A methionine on one of the helices of an anti-anti-sigma factor, from an Acidobacteriota bacterium, is the landmark of this binding site. Around it lie greasy side chains, along with lysines and arginines. Our binder is an antibody Fv. Every structure and every change in binding described here is a computer model's prediction, and none has been measured.

Target: MIEKQIADGVITLTVKQDVVATAGVQLKSELMAIIVDDYDQYILDFDQVNSIDSSGVGVLIAAQNDLGRRGNKLKVTNVSAPIHKMFRIMRLDKHFDIEPK

Starting antibody: VH: QVQLVQSGAEVKKPGASVKVSCKASGYTGSLTLIHWVRQAPGQGLEWMGETNLLIDEPTYNEKFKGKATMTRDTSTSTAYMELSSLRSEDTAVYYCTILDFGRLALQYWGQGTLVTVSS VL: DIVMTQTPLSLSVTPGQPASISCRSSQSLDDDYGYFGLEWYLQKPGQSPKLLIYKVSTLQSGVPDRFSGSGSGTGFTLKISRVEAEDVGVYYCFQRSYLPLTFGGGTKLEIK

Modelled complex:
Amino acid sequence: MIEKQIADGVITLTVKQDVVATAGVQLKSELMAIIVDDYDQYILDFDQVNSIDSSGVGVLIAAQNDLGRRGNKLKVTNVSAPIHKMFRIMRLDKHFDIEPK
Amino acid sequence: QVQLVQSGAEVKKPGASVKVSCKASGYTGSLTLIHWVRQAPGQGLEWMGETNLLIDEPTYNEKFKGKATMTRDTSTSTAYMELSSLRSEDTAVYYCTILDFGRLALQYWGQGTLVTVSS
Amino acid sequence: DIVMTQTPLSLSVTPGQPASISCRSSQSLDDDYGYFGLEWYLQKPGQSPKLLIYKVSTLQSGVPDRFSGSGSGTGFTLKISRVEAEDVGVYYCFQRSYLPLTFGGGTKLEIK
């Protein structure tokens, strides 16, 4: 479940639920359909996300791999402390931009 | 349950190269970091680097940069480490180990691959 | 690089007696989130290393409760309340807080 907002070449995608179990499949479908379009910046807002599993992390990596082929970088914002710690342990901060709450 | 199976022991001459494989099985989620650790005969454990099986960008211990090349094949859930320009000092057991996503700790270890470099 | 110094380098323990292994890091292992990436591994003779303790003090599943871990900052301790014959091997501390990841030099435990 993604809420989309476009302003000044920036697309902001607000994730409306935790990214666990079947929500990861839904996120993959919605996110991949949106990032085929060109924007100056891609922001994924995690303000409402309290939990993410390994499938959900895989979706973020796949999205970054696709954006990276076009010279773009995913930015994940409002990341909770537990999720930020997990991202750093997995070295995901080497692959996409991460901003904590 | 997760299992790491490494390629068999190798005997090499100085100047050769060797490629050690580490196949992960029983892992159904996103691939995790695979770490490489070496242990020379009678010595302690030494971290060499890590590879995320989803991300094609390894992180090396600077000591092994240029000696080791870490790659992966996501279709077979296999990580590889190639050691180049082998010398007798490279004789060691080489382990792969997986960072477990839930614990964020090195839970699963391969059986080790002995590489012997002899003149 | 963070140097992990283990003491003692070896110890010989009568079965049923306690053992204590110290691990000191050259700088604090506290990260931005207050976590310590400090782990303990046992390598029994002829085997791969095996995770005993992670996050300083959390026992891995299947590890007997006679093992315990403690510490913070730069100083960490593994304790065995009653040593048994199966505890023989080399104990390593390991830090994952900062790159490059580093092991301690190891502590060999023997039965007296």
């Amino acid at each position: 479940m993604i809420e989309k907002q476009i302003a000044d070449g920036v697309i902001t995608l607000t994730v409306k639920q935790d990214v666990v179990a079947t929500a990861g499949v839904q996120l993959k479908s919605e996110l991949m359909a949106i990032i085929v379009d060109d924007y100056d910046q891609y922001i994924l807002d995690f303000d409402q996300v309290n939990s993410i599993d390994s499938s959900g992390v895989g979706v973020l990596i796949a999205a970054q791999n696709d954006l990276g082929r076009r010279g773009n970088k995913l930015k994940v914002t409002n990341v909770s402390a537990p999720i930020h710690k997990m991202f750093r342990i997995m070295r995901l901060d080497k692959h996409f931009d991460i901003e904590p709450k | 349950q997760v299992q790491l199976v490494q390629s068999g022991a190798e005997v090499k001459k100085p100047g050769a190269s060797v490629k050690v494989s580490c196949k992960a099985s029983g892992y159904t989620g996103s691939l995790t970091l695979i770490h490489w650790v070496r242990q020379a005969p009678g010595q302690g454990l030494e971290w060499m680097g890590e590879t995320n099986l989803l991300i094609d960008e390894p992180t090396y211990n600077e000591k092994f940069k240029g000696k080791a090349t870490m790659t992966r094949d996501t279709s077979t859930s296999t990580a590889y480490m190639e050691l180049s320009s082998l010398r007798s000092e490279d004789t060691a057991v080489y382990y792969c180990t997986i960072l477990d996503f839930g614990r964020l700790a090195l839970q699963y270890w391969g059986q080790g691959t002995l590489v012997t470099v002899s003149s | 690089d963070i140097v992990m110094t283990q003491t003692p380098l070896s110890l010989s323990v009568t079965p049923g007696q306690p053992a204590s292994i110290s691990c000191r890091s050259s700088q604090s292992l506290d990260d931005d989130y207050g976590y310590f990436g400090l782990e303990w591994y046992l390598q029994k003779p002829g085997q791969s290393p095996k995770l005993l303790i992670y996050k300083v003090s959390t026992l891995q599943s299947g590890v007997p409760d006679r093992f315990s871990g403690s510490g913070s900052g730069t100083g960490f301790t593994l304790k065995i309340s009653r040593v048994e014959a199966e505890d023989v091997g080399v104990y390593y501390c390991f830090q994952r807080s900062y790159l490059p990841l580093t092991f301690g030099g190891g502590t060999k435990l023997e039965i007296k």

Antibody residues carry H: or L: for the heavy or light chain, numbered sequentially along each rather than by an antibody scheme. Unprefixed residues, including that methionine, Met90, belong to the target. Each round is compared with the parent, the best design so far.

## Round 1: CDR-L1

Would dropping L:p.Asp32Gly with L:p.Tyr35Val from the panel mean missing a better predicted binder?

Result: Yes, keep it; predicted binding improves, and this becomes the parent. L:Asp32 gives up a salt bridge to Arg88, and L:Tyr35 its packing against Lys85. Neither smaller replacement holds a steady contact, so the contacts leave the gain unexplained.

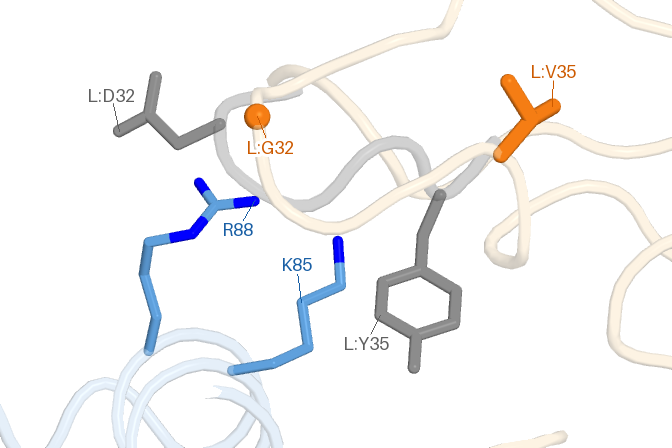
L:p.Asp32Gly and L:p.Tyr35Val near Lys85 and Arg88, with old side chains gray, new ones orange and target residues blue. These views use one predicted model apiece and draw its polar contacts as dashes; the text goes by what most predictions agree on, which may be fewer bonds.

## Round 2: CDR-H2 and CDR-L1

Rate H:p.Ile55Thr with L:p.Tyr33His: helps, hurts, or neutral?

Result: Hurts, the model predicts. H:Thr55 hydrogen-bonds to His95 but loses the isoleucine's grip on Ile61. L:Tyr33 hydrogen-bonds to His84 and lies against His84, Lys85 and Arg88, whereas the shorter histidine only grazes Lys85. Either loss could matter.

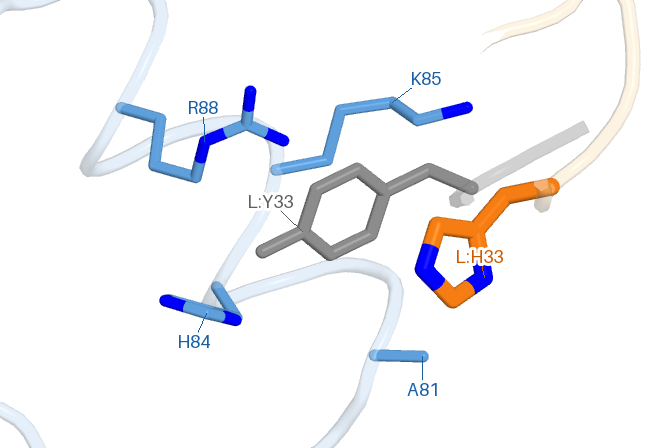
L:p.Tyr33His beside Ala81, His84, Lys85 and Arg88.

## Round 3: CDR-H1 and CDR-L3

Tighter or looser predicted binding after H:p.Leu31Ile and L:p.Leu99Ser?

Result: Looser, by prediction. H:Leu31 rests on Val57 and Met90, and L:Leu99 on Arg91. Neither replacement keeps a steady contact. Isoleucine branches closer to the backbone and serine is small and polar, so both may fit these surfaces poorly.

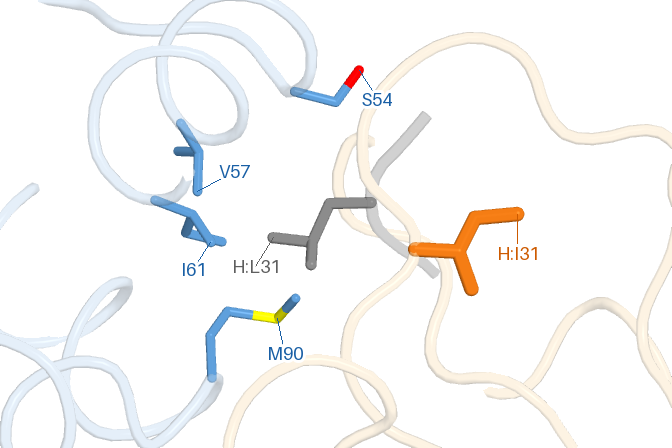
H:p.Leu31Ile with Ser54, Val57, Ile61 and Met90.

## Round 4: CDR-H2

Is modelled binding preserved, improved, or reduced following H:p.Asn52Leu and H:p.Ile55Gln?

Result: Reduced, in the model. H:Leu52 reaches Ile61, where the asparagine only brushed Met90. H:Gln55 keeps the contacts with Ile61 and His95 and adds hydrogen bonds to Asn65 and His95. Elsewhere, L:Asp31 loses a salt bridge to Lys85. The new hydrogen bonds may not repay the cost of taking an amide out of water.

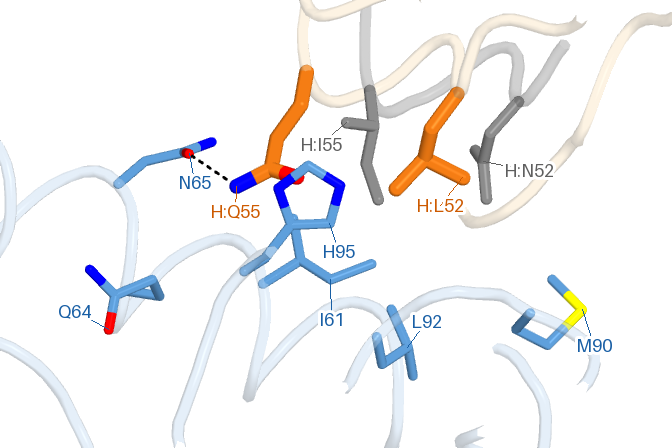
H:p.Asn52Leu and H:p.Ile55Gln near Ile61, Asn65, Met90 and His95.

## Round 5: CDR-H2 and CDR-H3

Is H:p.Glu57Arg with H:p.Leu99Val predicted to be a gain-of-affinity pair?

Result: No, it reduces predicted affinity. Position H:57 trades a hydrogen bond to His95 for one to the Lys94 backbone, bringing positive charge near a lysine. H:Val99, a carbon shorter than leucine, loses hold of Ile89. Both are plausible costs.

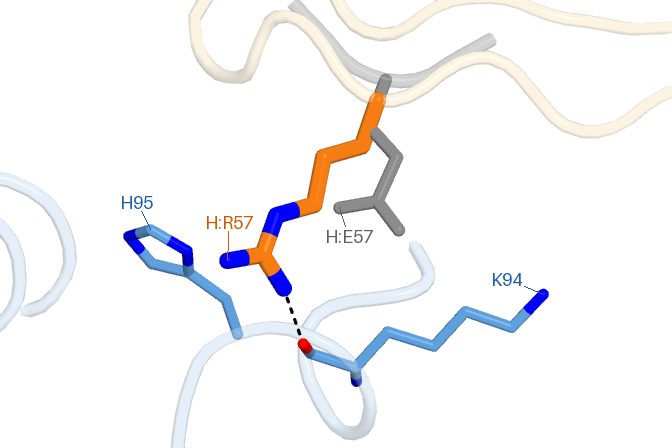
H:p.Glu57Arg beside Lys94 and His95.

## Round 6: CDR-H3 and CDR-L3

Is H:p.Phe101Leu with L:p.Ser97Trp predicted to bind less well than the parent?

Result: Yes, weaker binding is predicted. The H:Phe101 ring spans Asp53, Ser54, Val57 and Met86, while leucine meets only Ser54 and Met90. L:Trp97 covers Lys85, Arg88 and Ile89, where serine hardly reached Arg88, but L:Tyr33 loses His84 and Arg88. The added bulk may displace a useful neighbor.

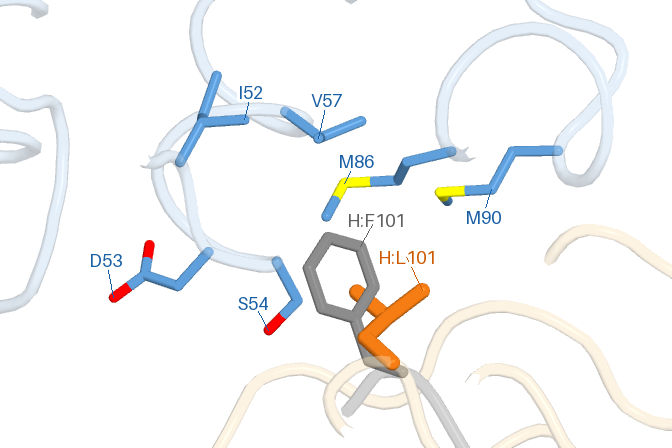
H:p.Phe101Leu among Asp53, Ser54, Val57, Met86 and Met90.

## Round 7: CDR-L1 and CDR-L3

Would leaving out L:p.Tyr33His with L:p.Ser97Gly cost us a better predicted binder?

Result: No, drop it; predicted binding declines. L:His33 settles on Ala81, without the tyrosine's hydrogen bond or its packing along His84, Lys85 and Arg88. L:Gly97 loses the faint touch on Arg88. Histidine has now appeared in two losing variants, which points toward tyrosine, though neither isolates the edit.

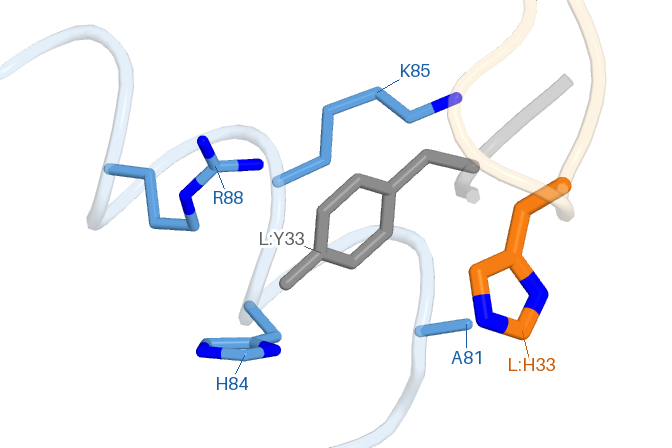
L:p.Tyr33His with Ala81, His84, Lys85 and Arg88.

## Round 8: CDR-L3

Do L:p.Ser97Tyr and L:p.Leu101Trp help, hurt, or make no difference?

Result: They hurt predicted binding badly. In the parent, L:Ser97 just brushes Arg88 and L:Leu101 just brushes Arg91. The variant cannot be placed reliably on the target, so its contacts are unknown. A light touch need not mean room for an aromatic ring.

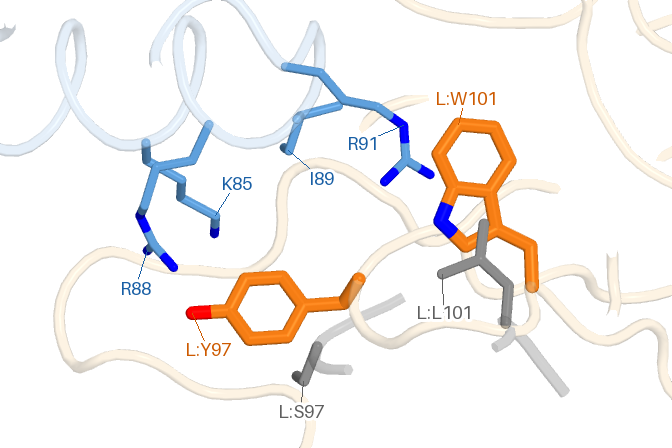
L:p.Ser97Tyr and L:p.Leu101Trp near Lys85, Arg88, Ile89 and Arg91.

## Round 9: CDR-H1 and CDR-H3

Tighter or looser with H:p.Leu33Lys and H:p.Phe101Met?

Result: Predicted to be far looser, with no trustworthy binding arrangement. Lysine puts a charge where H:Leu33 meets the nonpolar Met90. Methionine swaps the flat ring over Val57 and Met86 for a flexible chain. Either could unsettle the hydrophobic center.

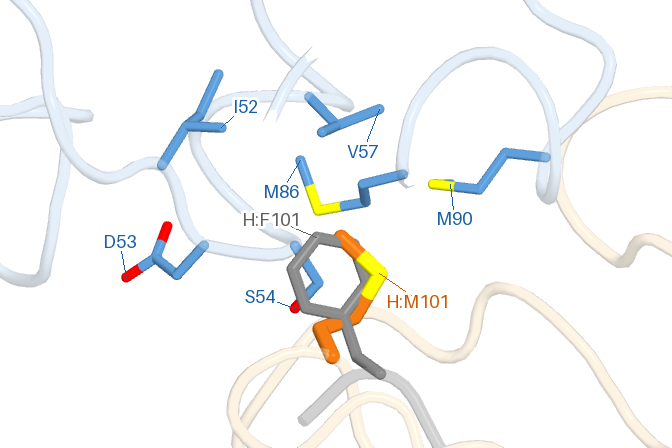
H:p.Phe101Met near Asp53, Ser54, Val57, Met86 and Met90.

## Round 10: CDR-H1 and CDR-H3

Do H:p.Leu33Phe and H:p.Leu99Pro preserve, improve, or reduce computed binding?

Result: Predicted binding is sharply reduced, and the docking becomes uncertain. The parent's leucines at H:33 and H:99 touch Met90 and Ile89, respectively. Phenylalanine may be too bulky, and proline may distort the base of CDR-H3.

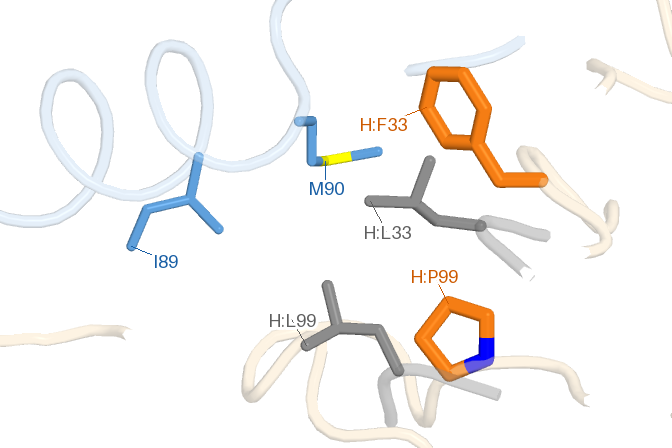
H:p.Leu33Phe and H:p.Leu99Pro beside Ile89 and Met90.

## Round 11: CDR-H1

Is H:p.Ser30Thr predicted to be a gain-of-affinity substitution?

Result: No, predicted affinity is about the same, and the parent stays. Serine skims Ser54, and threonine skims Ser54 and Ser55. Out at the rim, an extra methyl group seems to have little to do.

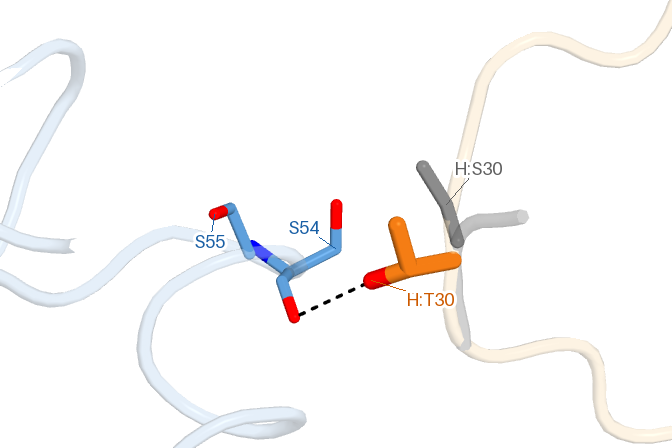
H:p.Ser30Thr next to Ser54 and Ser55.

## Round 12: CDR-H1 and CDR-H2

Is H:p.Leu33Val with H:p.Glu50Asn expected to bind less well than the parent?

Result: Yes, much weaker binding is predicted, and no convincing complex emerges. H:Glu50 lies against Arg91 and forms a salt bridge that neutral asparagine cannot make. Valine may also fall short of Met90, which H:Leu33 reaches.

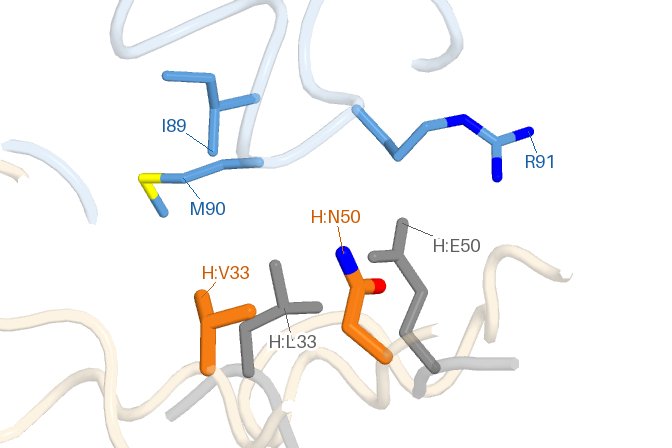
H:p.Leu33Val and H:p.Glu50Asn near Ile89, Met90 and Arg91.

## Round 13: CDR-H2 and CDR-L1

If we skip H:p.Glu50Asp with L:p.Asp31Tyr, do we miss a better predicted binder?

Result: No; predicted binding falls steeply, and the model cannot settle on a placement. H:Asp50 keeps the charge but has less reach toward Arg91. L:Tyr31 removes the acid that pairs with Lys85 and Arg88. Both edits put salt bridges at risk.

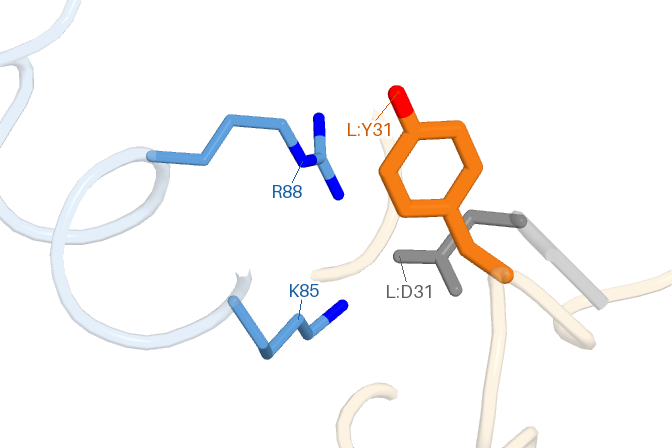
L:p.Asp31Tyr near Lys85 and Arg88, with the variant laid onto the parent's pose.

## Round 14: CDR-H2 and CDR-L3

Helpful, harmful, or neutral: H:p.Ile55Trp with L:p.Leu101Trp?

Result: Very harmful, by prediction, leaving no dependable structure to inspect. H:Ile55 fits against Ile61 and His95, and L:Leu101 sits at the edge of Arg91. Tryptophan could crowd either spot. L:Trp101 also features in round 8, making it a suspect.

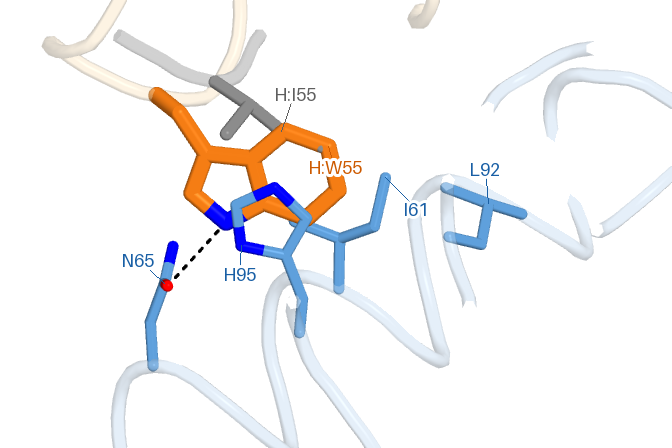
H:p.Ile55Trp with Ile61, Asn65, Leu92 and His95.

## Round 15: CDR-H1 and CDR-H3

Is the modelled hold tighter or looser after H:p.Ser30Asp and H:p.Leu104Val?

Result: Looser, as computed. H:Asp30 grazes Ser54 just as serine does. H:Leu104 touches Met86 and Ile89, but valine keeps only Ile89, and L:Tyr33 slips off His84 and Arg88. Lost packing is the more visible explanation, though the new charge could contribute.

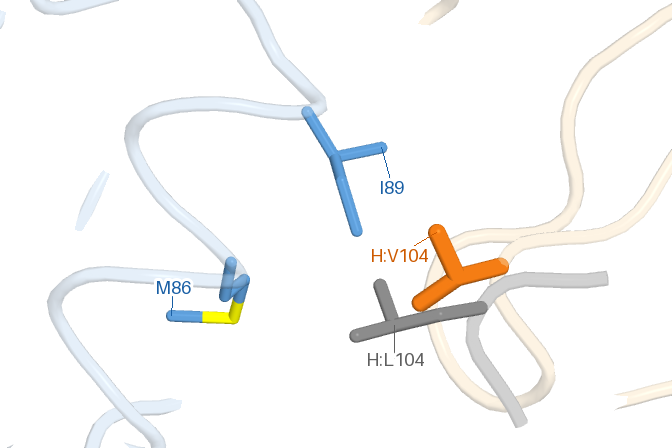
H:p.Leu104Val beside Met86 and Ile89.

## Round 16: CDR-H1

Is computed binding preserved, improved, or reduced following H:p.Leu33Ile?

Result: Improved, the model predicts, and this is the new parent. Both isomers lean on Met90, so the contacts alone do not explain it. Isoleucine may offer a better shape at the same size, which would fit the poor showing of the pairs containing lysine, phenylalanine or valine here.

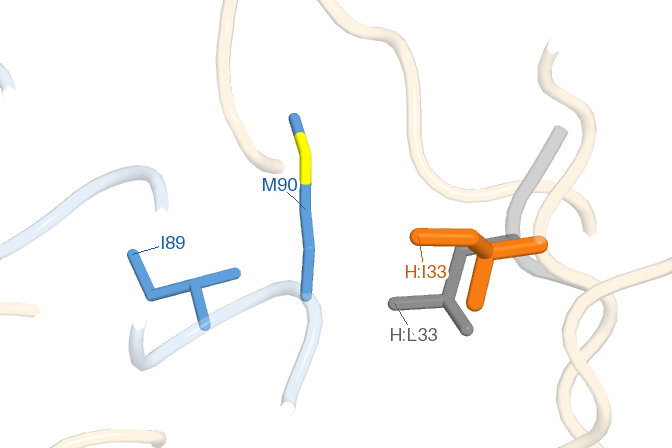
H:p.Leu33Ile next to Ile89 and Met90.

## Round 17: CDR-L3

Does L:p.Ser97Glu bring a gain in predicted affinity?

Result: No, predicted affinity drops a long way. Serine scarcely meets Lys85, while glutamate forms salt bridges with Lys85 and Arg88 and a backbone hydrogen bond to Arg88. However, H:Leu99 loses Ile89, L:Tyr33 loses Arg88, and L:Val35 loses a backbone hydrogen bond to Lys85. The rearrangement may cost more than the charge pairs return. Variants with tryptophan, glycine or tyrosine here also fare worse, so serine may simply suit the spot.

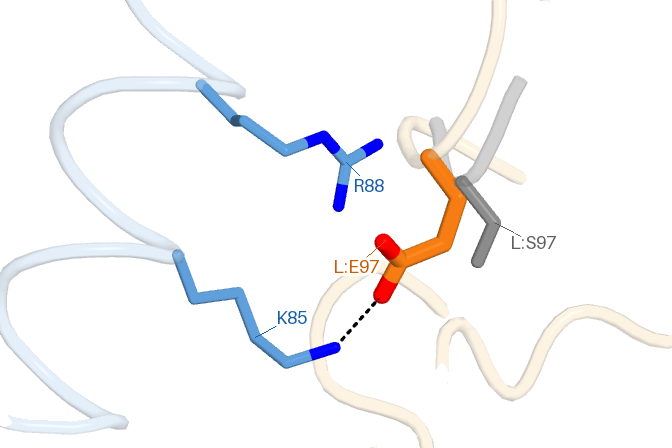
L:p.Ser97Glu with Lys85 and Arg88.

## Round 18: CDR-H1 and CDR-H2

Is H:p.Gly29Tyr with H:p.Leu54Tyr predicted to bind less well than the parent?

Result: No; better binding is predicted, and both edits are kept. Position H:29 has no steady contact before or after. H:Leu54 touches only Ile61, whereas tyrosine extends across Ile61, Met90, Leu92 and His95. It hydrogen-bonds to the Met90 backbone and makes a backbone hydrogen bond with His95. Nearby, H:Leu31 shifts from Val57 and Met90 to Ser54, and H:Ile55 exchanges Ile61 for Lys94. A ring tipped with a hydroxyl suits this partly polar patch, making H:Tyr54 the likelier contributor, though it is never tested alone.

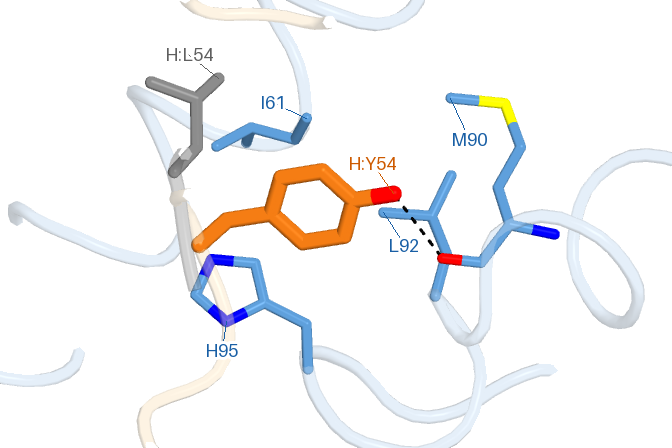
H:p.Leu54Tyr among Ile61, Met90, Leu92 and His95, with the old binder laid onto the new pose.

## The best design

The round 18 variant is the best overall, with a confidently modelled interface and far better predicted binding than the start. It carries H:p.Gly29Tyr, H:p.Leu33Ile, H:p.Leu54Tyr, L:p.Asp32Gly and L:p.Tyr35Val.

Final antibody: VH: QVQLVQSGAEVKKPGASVKVSCKASGYTYSLTIIHWVRQAPGQGLEWMGETNLYIDEPTYNEKFKGKATMTRDTSTSTAYMELSSLRSEDTAVYYCTILDFGRLALQYWGQGTLVTVSS VL: DIVMTQTPLSLSVTPGQPASISCRSSQSLDDGYGVFGLEWYLQKPGQSPKLLIYKVSTLQSGVPDRFSGSGSGTGFTLKISRVEAEDVGVYYCFQRSYLPLTFGGGTKLEIK

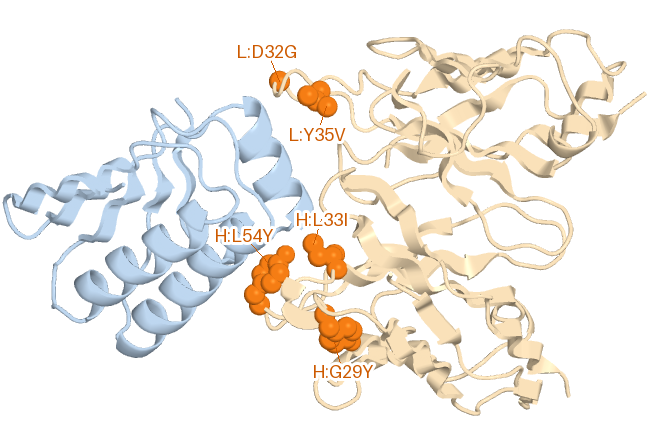
The whole final complex, with the target pale blue, the binder pale orange and side chains that differ from the start as orange spheres.

## What this target wants

The predictions favor a closely fitted hydrophobic center. That means isoleucine at H:33 against Met90, phenylalanine at H:101 over Val57, Met86 and Met90, and leucines at H:99 and H:104 reaching Ile89. Tyrosine at H:54 covers the patch from Ile61 to His95, with H:Ile55 alongside.

Around that center, they favor H:Glu50 and L:Leu99 at Arg91, L:Asp31 at Lys85, and L:Tyr33 along His84, Lys85 and Arg88. Small side chains do well at L:32 and L:35, and H:30 accepts serine or threonine.

They disfavor shortening the central side chains, putting charge against Met90, disturbing the acids at H:50 and L:31, and adding large rings at L:97 or L:101. Most of these warnings come from paired edits, so individual blame is uncertain. Glutamate at L:97 is tested alone, and it shows that new salt bridges to this target's basic residues can come with much weaker predicted binding.